# Nanobody mutations against a Catenibacterium helix-turn-helix protein

The target was a sigma factor-like helix-turn-helix DNA-binding protein from Catenibacterium, possibly a single domain of it.

Target sequence: MTTDEVREYLKSYKIYKDRIEYIDNKVLNVHSIQYNKVIGRTSEPKSQNDYIMMKEECKKEMENIRNTINRVTTLKYRMALYYRYVDGLTEYDIADIMGMALRTIQRYEYKGIEELANILE

Starting nanobody, numbered sequentially along the chain: QVQLVESGGGLVQAGGSLRLSCAASGLTSSINNMGWFRQAPGKEREFVAAILFPGRIEYADSVKGRFTISRDNSKNTQYLQMNSLKPEDTAVYYCAAGSLAFLWYSGFPDYWGQGTQVTVSS

Nothing was tested at the bench, so all structures and effects on binding are computed predictions.

## Round 1: F53D

F53D was predicted to weaken binding sharply, and the starting design remained the parent. The nanobody's Phe53, in CDR2, had rested against target Met1, Glu5, Val6 and Tyr9, whereas the Asp53 variant could not be placed with confidence. Aspartate probably suited this largely nonpolar patch poorly, offering little surface and bringing a negative charge near Glu5.

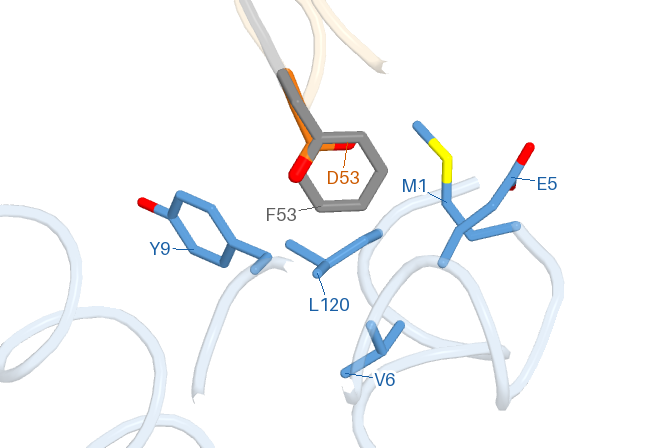
F53D laid onto the parent's pose, with the old side chain gray, the new one orange, and target Met1, Glu5, Val6, Tyr9 and Leu120 blue. In every panel, a dashed line is a polar contact in that particular model; the text goes by what most predictions agree on, which may be fewer bonds.

## Round 2: F102L

With F102L, computed binding went up, and the variant became the parent. Neither side chain at this CDR3 position held a lasting contact with the target. Elsewhere in the loop, however, Leu103 gained packing against target Glu61, and Phe108 against target Arg19 and Ile39. The smaller residue may have helped indirectly, by letting CDR3 settle differently.

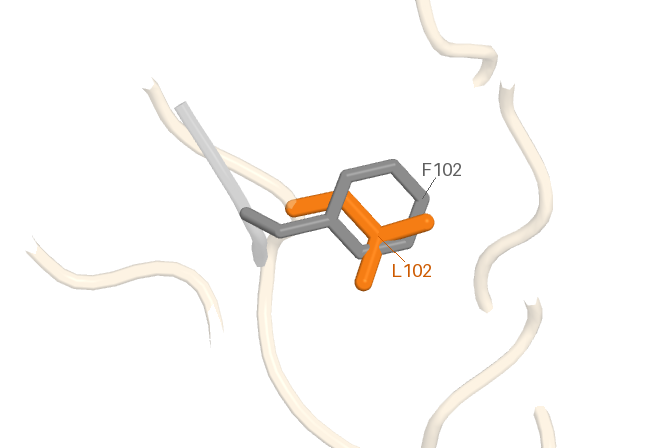
F102L, with no target residue near enough to be drawn.

## Round 3: A101I

A101I brought a large predicted loss and was discarded. In the parent, Ala101 of CDR3 made a backbone hydrogen bond to target Tyr16 and lay against target Glu61. With isoleucine, no reliable pose emerged. A backbone bond requires close approach, so there was probably little room for more than alanine's methyl group.

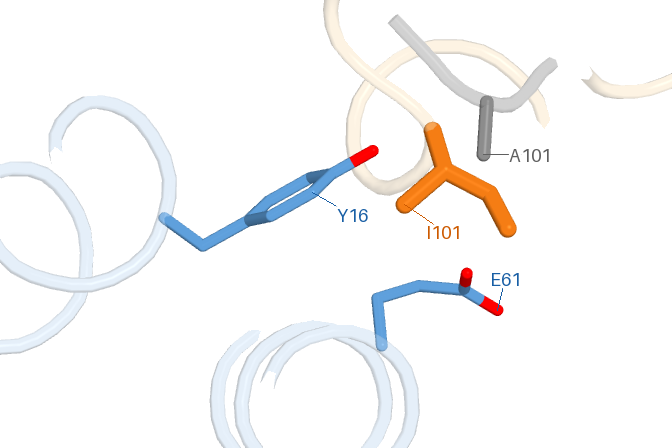
A101I beside target Tyr16 and Glu61.

## Round 4: Y105F

The Y105F variant was a poorer predicted binder, so the parent stayed. Tyr105 in CDR3 had lain across target Asp50, Met53, Met54 and Glu57, with a backbone hydrogen bond to Glu57. Phenylalanine kept that bond and the packing on Met53 and Glu57, but lost Asp50 and Met54. The pose also shifted, and the nanobody's Asn32 lost its hydrogen bond to the backbone of target Glu5. The hydroxyl seemed to help seat the ring, although it had no identified hydrogen bond of its own.

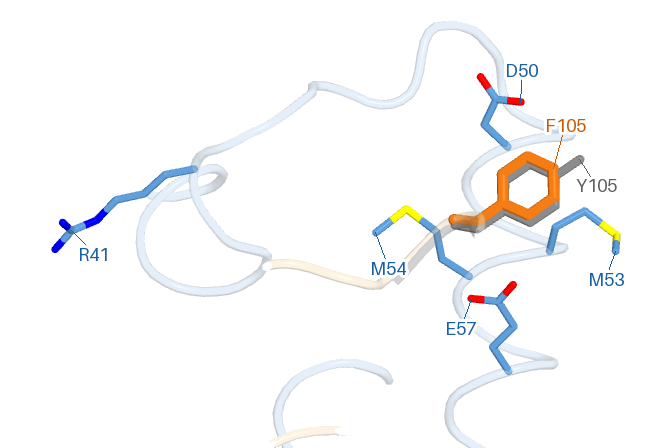
Y105F with target Arg41, Asp50, Met53, Met54 and Glu57.

## Round 5: S99R

S99R was predicted to strengthen binding and was carried forward. Ser99 in CDR3 had made no persistent contact, and the longer arginine only grazed target Ser12 and Ile15. Its positive charge may have complemented nearby acidic target residues, but no salt bridge appeared, and such light contact did little to explain the gain.

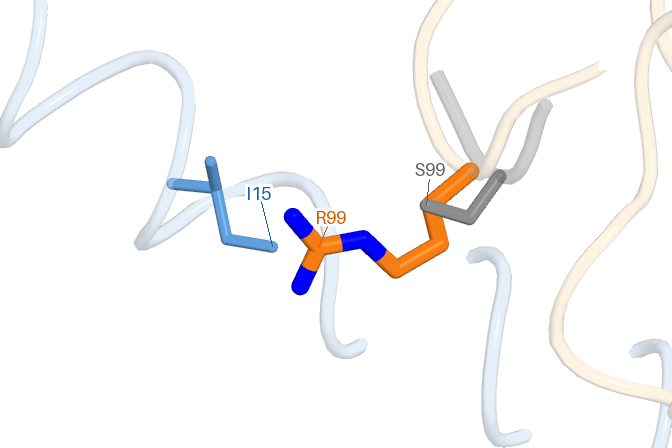
S99R near target Ile15.

## Round 6: E58K

Computed binding went down with E58K, which was not kept. This CDR2 position had no stable contact with the target as either glutamate or lysine, so the contacts left the loss unexplained. Adding positive charge was evidently not a general route to better predictions.

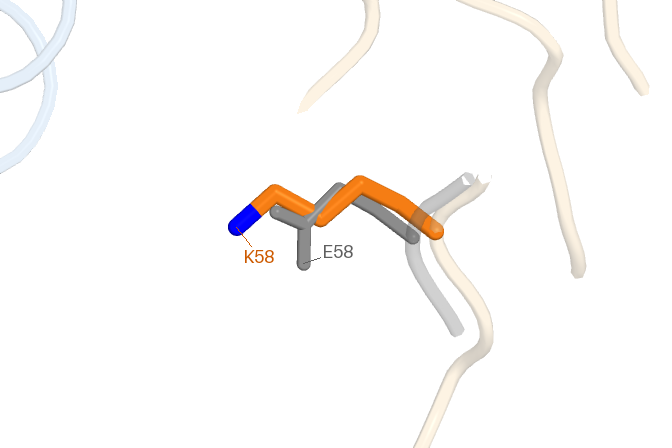
E58K, with no target residue within drawing range.

## Round 7: S29Y, S30R and L100Q

Together, S29Y, S30R and L100Q gave a much poorer predicted binder, and the parent was retained. In CDR1, Ser29 had sat against target Asp4 and Glu5, and Ser30 against target Glu8. In CDR3, Leu100 had covered target Ile15 and Tyr16. The variant had no dependable pose. Larger CDR1 residues may have crowded the helix, or polar glutamine may have matched the hydrophobic patch badly, but these effects could not be separated.

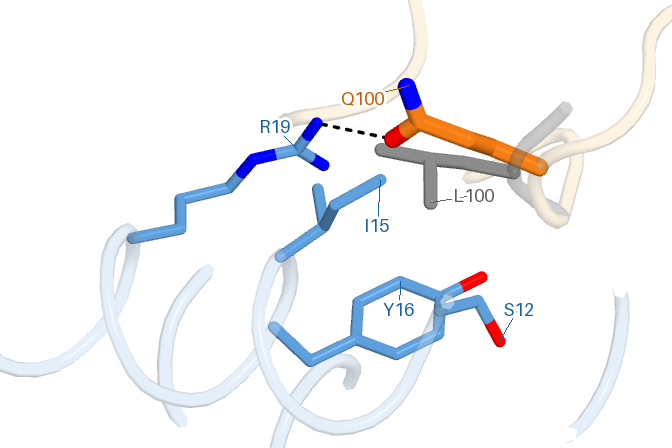
L100Q with target Ser12, Ile15, Tyr16 and Arg19.

## Round 8: S29D, R99G and F108R

S29D, R99G and F108R were expected to make a far weaker binder and were dropped. The complex could not be modelled with confidence, and each mutation offered a plausible cause. Asp29 put a negative charge where serine had met target Asp4 and Glu5. Gly99 removed the arginine adopted earlier and may have loosened CDR3. Arg108 put a positive charge where phenylalanine had leaned on target Arg19 and Met54.

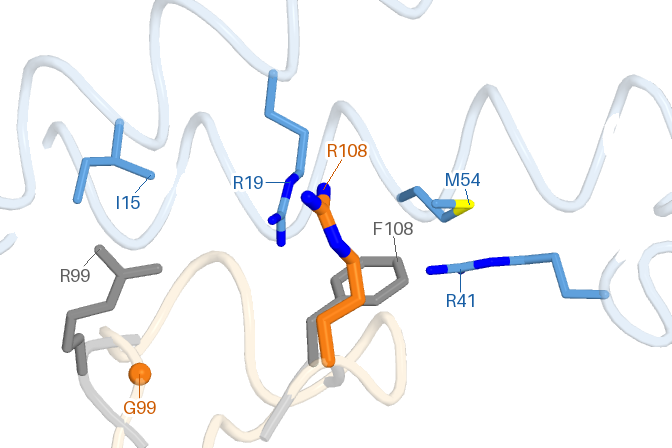
F108R and R99G laid onto the parent's pose, with target Ile15, Arg19, Arg41 and Met54.

## Round 9: I57T, W104K and F108D

The combination of I57T, W104K and F108D produced a predicted gain and became the new parent. In CDR3, Asp108 exchanged phenylalanine's packing on target Arg19 and Met54 for a salt bridge with Arg19, and neighboring Ser106 gained a backbone hydrogen bond to that same arginine. Lys104 only brushed target Glu57, as tryptophan had, while CDR2 position 57 made no steady contact before or after. The charge pairing was the most visible explanation and fitted the previous round, but Asp108 was never tried alone.

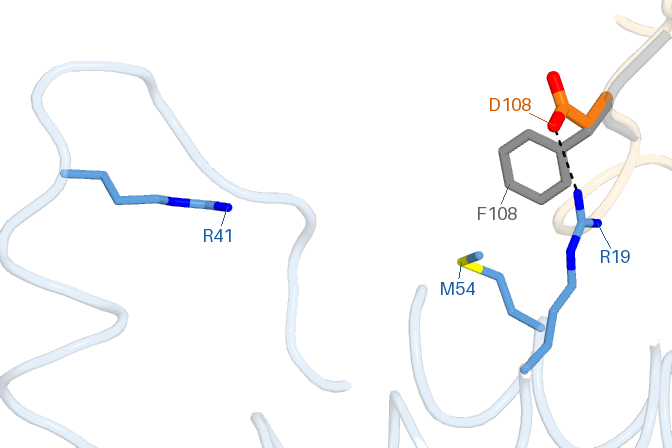
F108D with target Arg19, Arg41 and Met54.

## Round 10: N32R, R99S and K104W

Computed binding fell steeply with N32R, R99S and K104W, leaving the parent in place. In CDR1, Arg32 spread over target Glu5, Glu8 and Tyr9 but lacked asparagine's hydrogen bond to the Glu5 backbone. Ser99 gave up arginine's faint contact with target Ile15, and Trp104 skimmed target Glu57 just as lysine had. Reversing the helpful S99R probably contributed, though the lost hydrogen bond or the returning tryptophan could also have mattered.

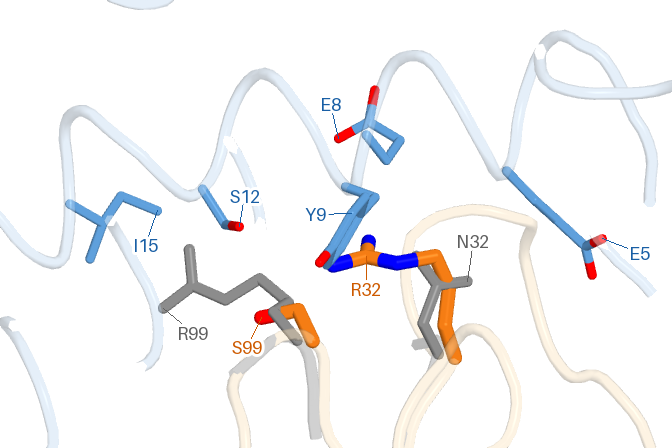
N32R and R99S with target Glu5, Glu8, Tyr9, Ser12 and Ile15.

## Round 11: E58Y, L102F and K104W

E58Y, L102F and K104W led to a large predicted loss and were set aside. Tyr58 made new, glancing contact with target Glu61 and Asn64, and the nanobody's Arg56 reached Asn64 too. Phe102, like leucine, stayed off the target, and Trp104 remained marginal at target Glu57. Meanwhile, Leu103 lost its packing on target Glu61, and Ser106 its backbone bond to target Arg19. The Leu103 contact had arrived with F102L, suggesting that position 102 influenced the loop's seating, although no single mutation could be blamed.

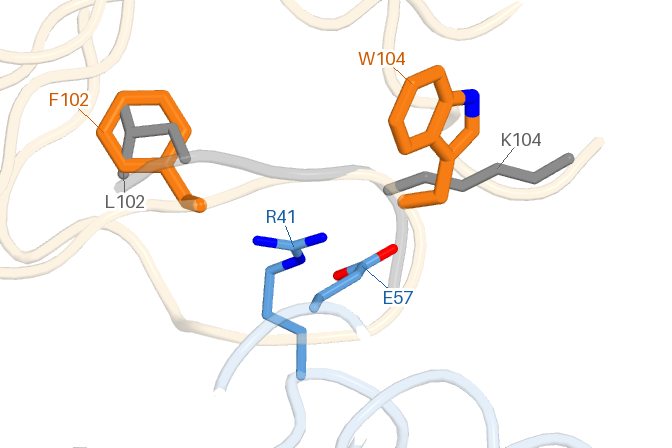
K104W and L102F with target Arg41 and Glu57.

## Round 12: L100T

L100T was predicted to weaken binding and was not adopted. Leucine had spanned target Ile15 and Tyr16, while the shorter, more polar threonine reached only Tyr16. The nanobody's Leu102 picked up target Tyr16 and Cys58, and Lys104 formed a salt bridge with target Glu57. Against that, Asn32 lost its bond to the target's Glu5 backbone, Phe53 lost target Leu120, and Leu103 lost target Glu57. Leucine's fit apparently helped hold contacts across all three loops.

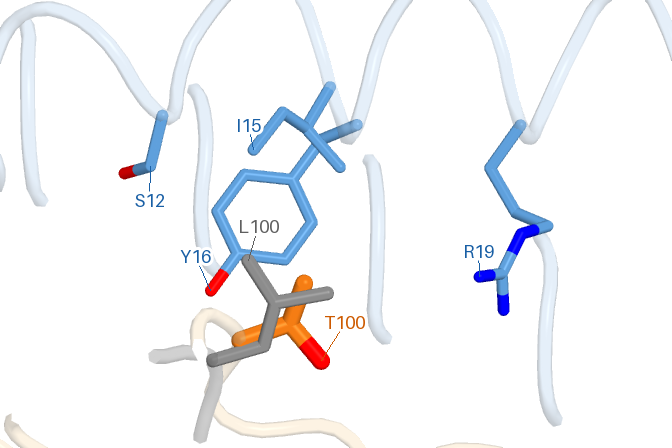
L100T with target Ser12, Ile15, Tyr16 and Arg19.

## Round 13: F53V, R99N and L100K

A variant carrying F53V, R99N and L100K was expected to be a weaker binder, and the parent stood. Val53 kept target Met1 and Tyr9 but no longer reached Glu5, Val6 or Leu120. Asn99 met target Glu8 instead of grazing Ile15. Lys100 kept target Ile15, lost Tyr16 and brought a like charge close to Arg19.

The nanobody's Ser29 and Ser30 also lost their contacts. New packing of Asn32 on target Glu5 and Pro54 on target Tyr9, plus a backbone hydrogen bond from Gly55 to target Glu121, did not compensate. Reduced hydrophobic coverage and charge repulsion were both plausible causes.

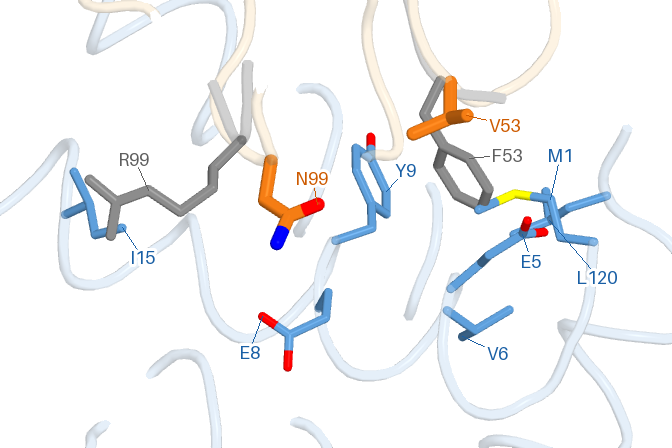
F53V and R99N with target Met1, Glu5, Val6, Glu8, Tyr9, Ile15 and Leu120.

## Round 14: N32H, F53W and L100Y

N32H, F53W and L100Y lowered computed binding and were not carried forward. His32 preserved the hydrogen bond to the target's Glu5 backbone and added packing on Glu5, Glu8 and Tyr9. Trp53 touched the same target residues as phenylalanine, and Tyr100 extended beyond target Ile15 and Tyr16 to Ser12 and Arg19. These broader contacts did not explain the loss, though the larger rings may have fitted less comfortably.

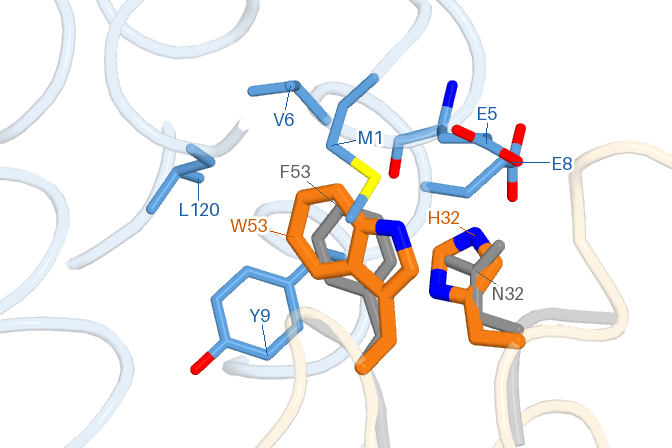
F53W and N32H with target Met1, Glu5, Val6, Glu8, Tyr9 and Leu120.

## Round 15: A101K

A101K made a far poorer predicted binder, so the parent was unchanged. Alanine's backbone bond to target Tyr16 and packing on target Glu61 gave way to an uncertain pose. Lysine could in principle have paired with Glu61, but its outcome resembled isoleucine's, pointing to size as the likely constraint.

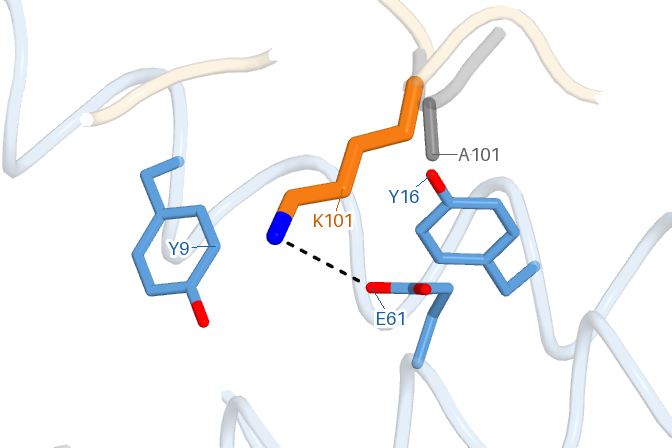
A101K with target Tyr9, Tyr16 and Glu61.

## The best design

The best design came from round 9 and carried I57T, S99R, F102L, W104K and F108D. It was predicted to bind much more strongly than the starting nanobody, with a confidently modelled interface.

Final sequence: QVQLVESGGGLVQAGGSLRLSCAASGLTSSINNMGWFRQAPGKEREFVAAILFPGRTEYADSVKGRFTISRDNSKNTQYLQMNSLKPEDTAVYYCAAGRLALLKYSGDPDYWGQGTQVTVSS

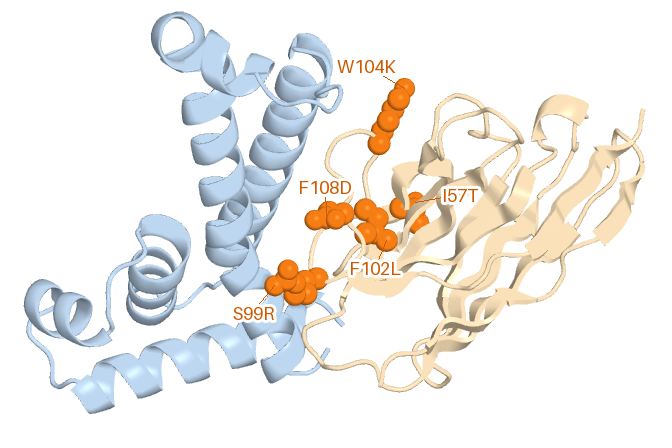
The whole final complex, with the target pale blue, the nanobody pale orange and the side chains that differ from the start as orange spheres.

## What this target wants from a binder

The predictions favored keeping the nanobody's hydrophobic contacts at their original size: Phe53 on target Met1, Glu5, Val6, Tyr9 and Leu120, and Leu100 on target Ile15 and Tyr16. They also favored a small Ala101 against target Tyr16 and Glu61, and tyrosine over phenylalanine at 105, against target Met53, Met54 and Glu57. Leu102 and Arg99 each improved computed binding despite little or no direct contact.

Around these, the best model paired Asp108 with target Arg19 and Arg56 with target Glu61. Ser106 hydrogen-bonded to target Arg19 and Glu57, and Asn32 to the target's Glu5 backbone. Ser29 and Ser30 lay against the target's acidic N-terminal helix, Pro54 against Leu120, and Leu103 against Glu57 and Glu61. Arg56, Pro54, Leu103 and Ser106 were never varied, and Asp108, Thr57 and Lys104 were favored only as a group.

The predictions argued most directly against aspartate at nanobody position 53, bulk at 101, threonine at 100 and lysine at 58. Combined mutations suggested, less firmly, avoiding positive charge near target Arg19, negative charge near target Asp4 and Glu5, tryptophan at 104, and larger side chains that merely add contacts.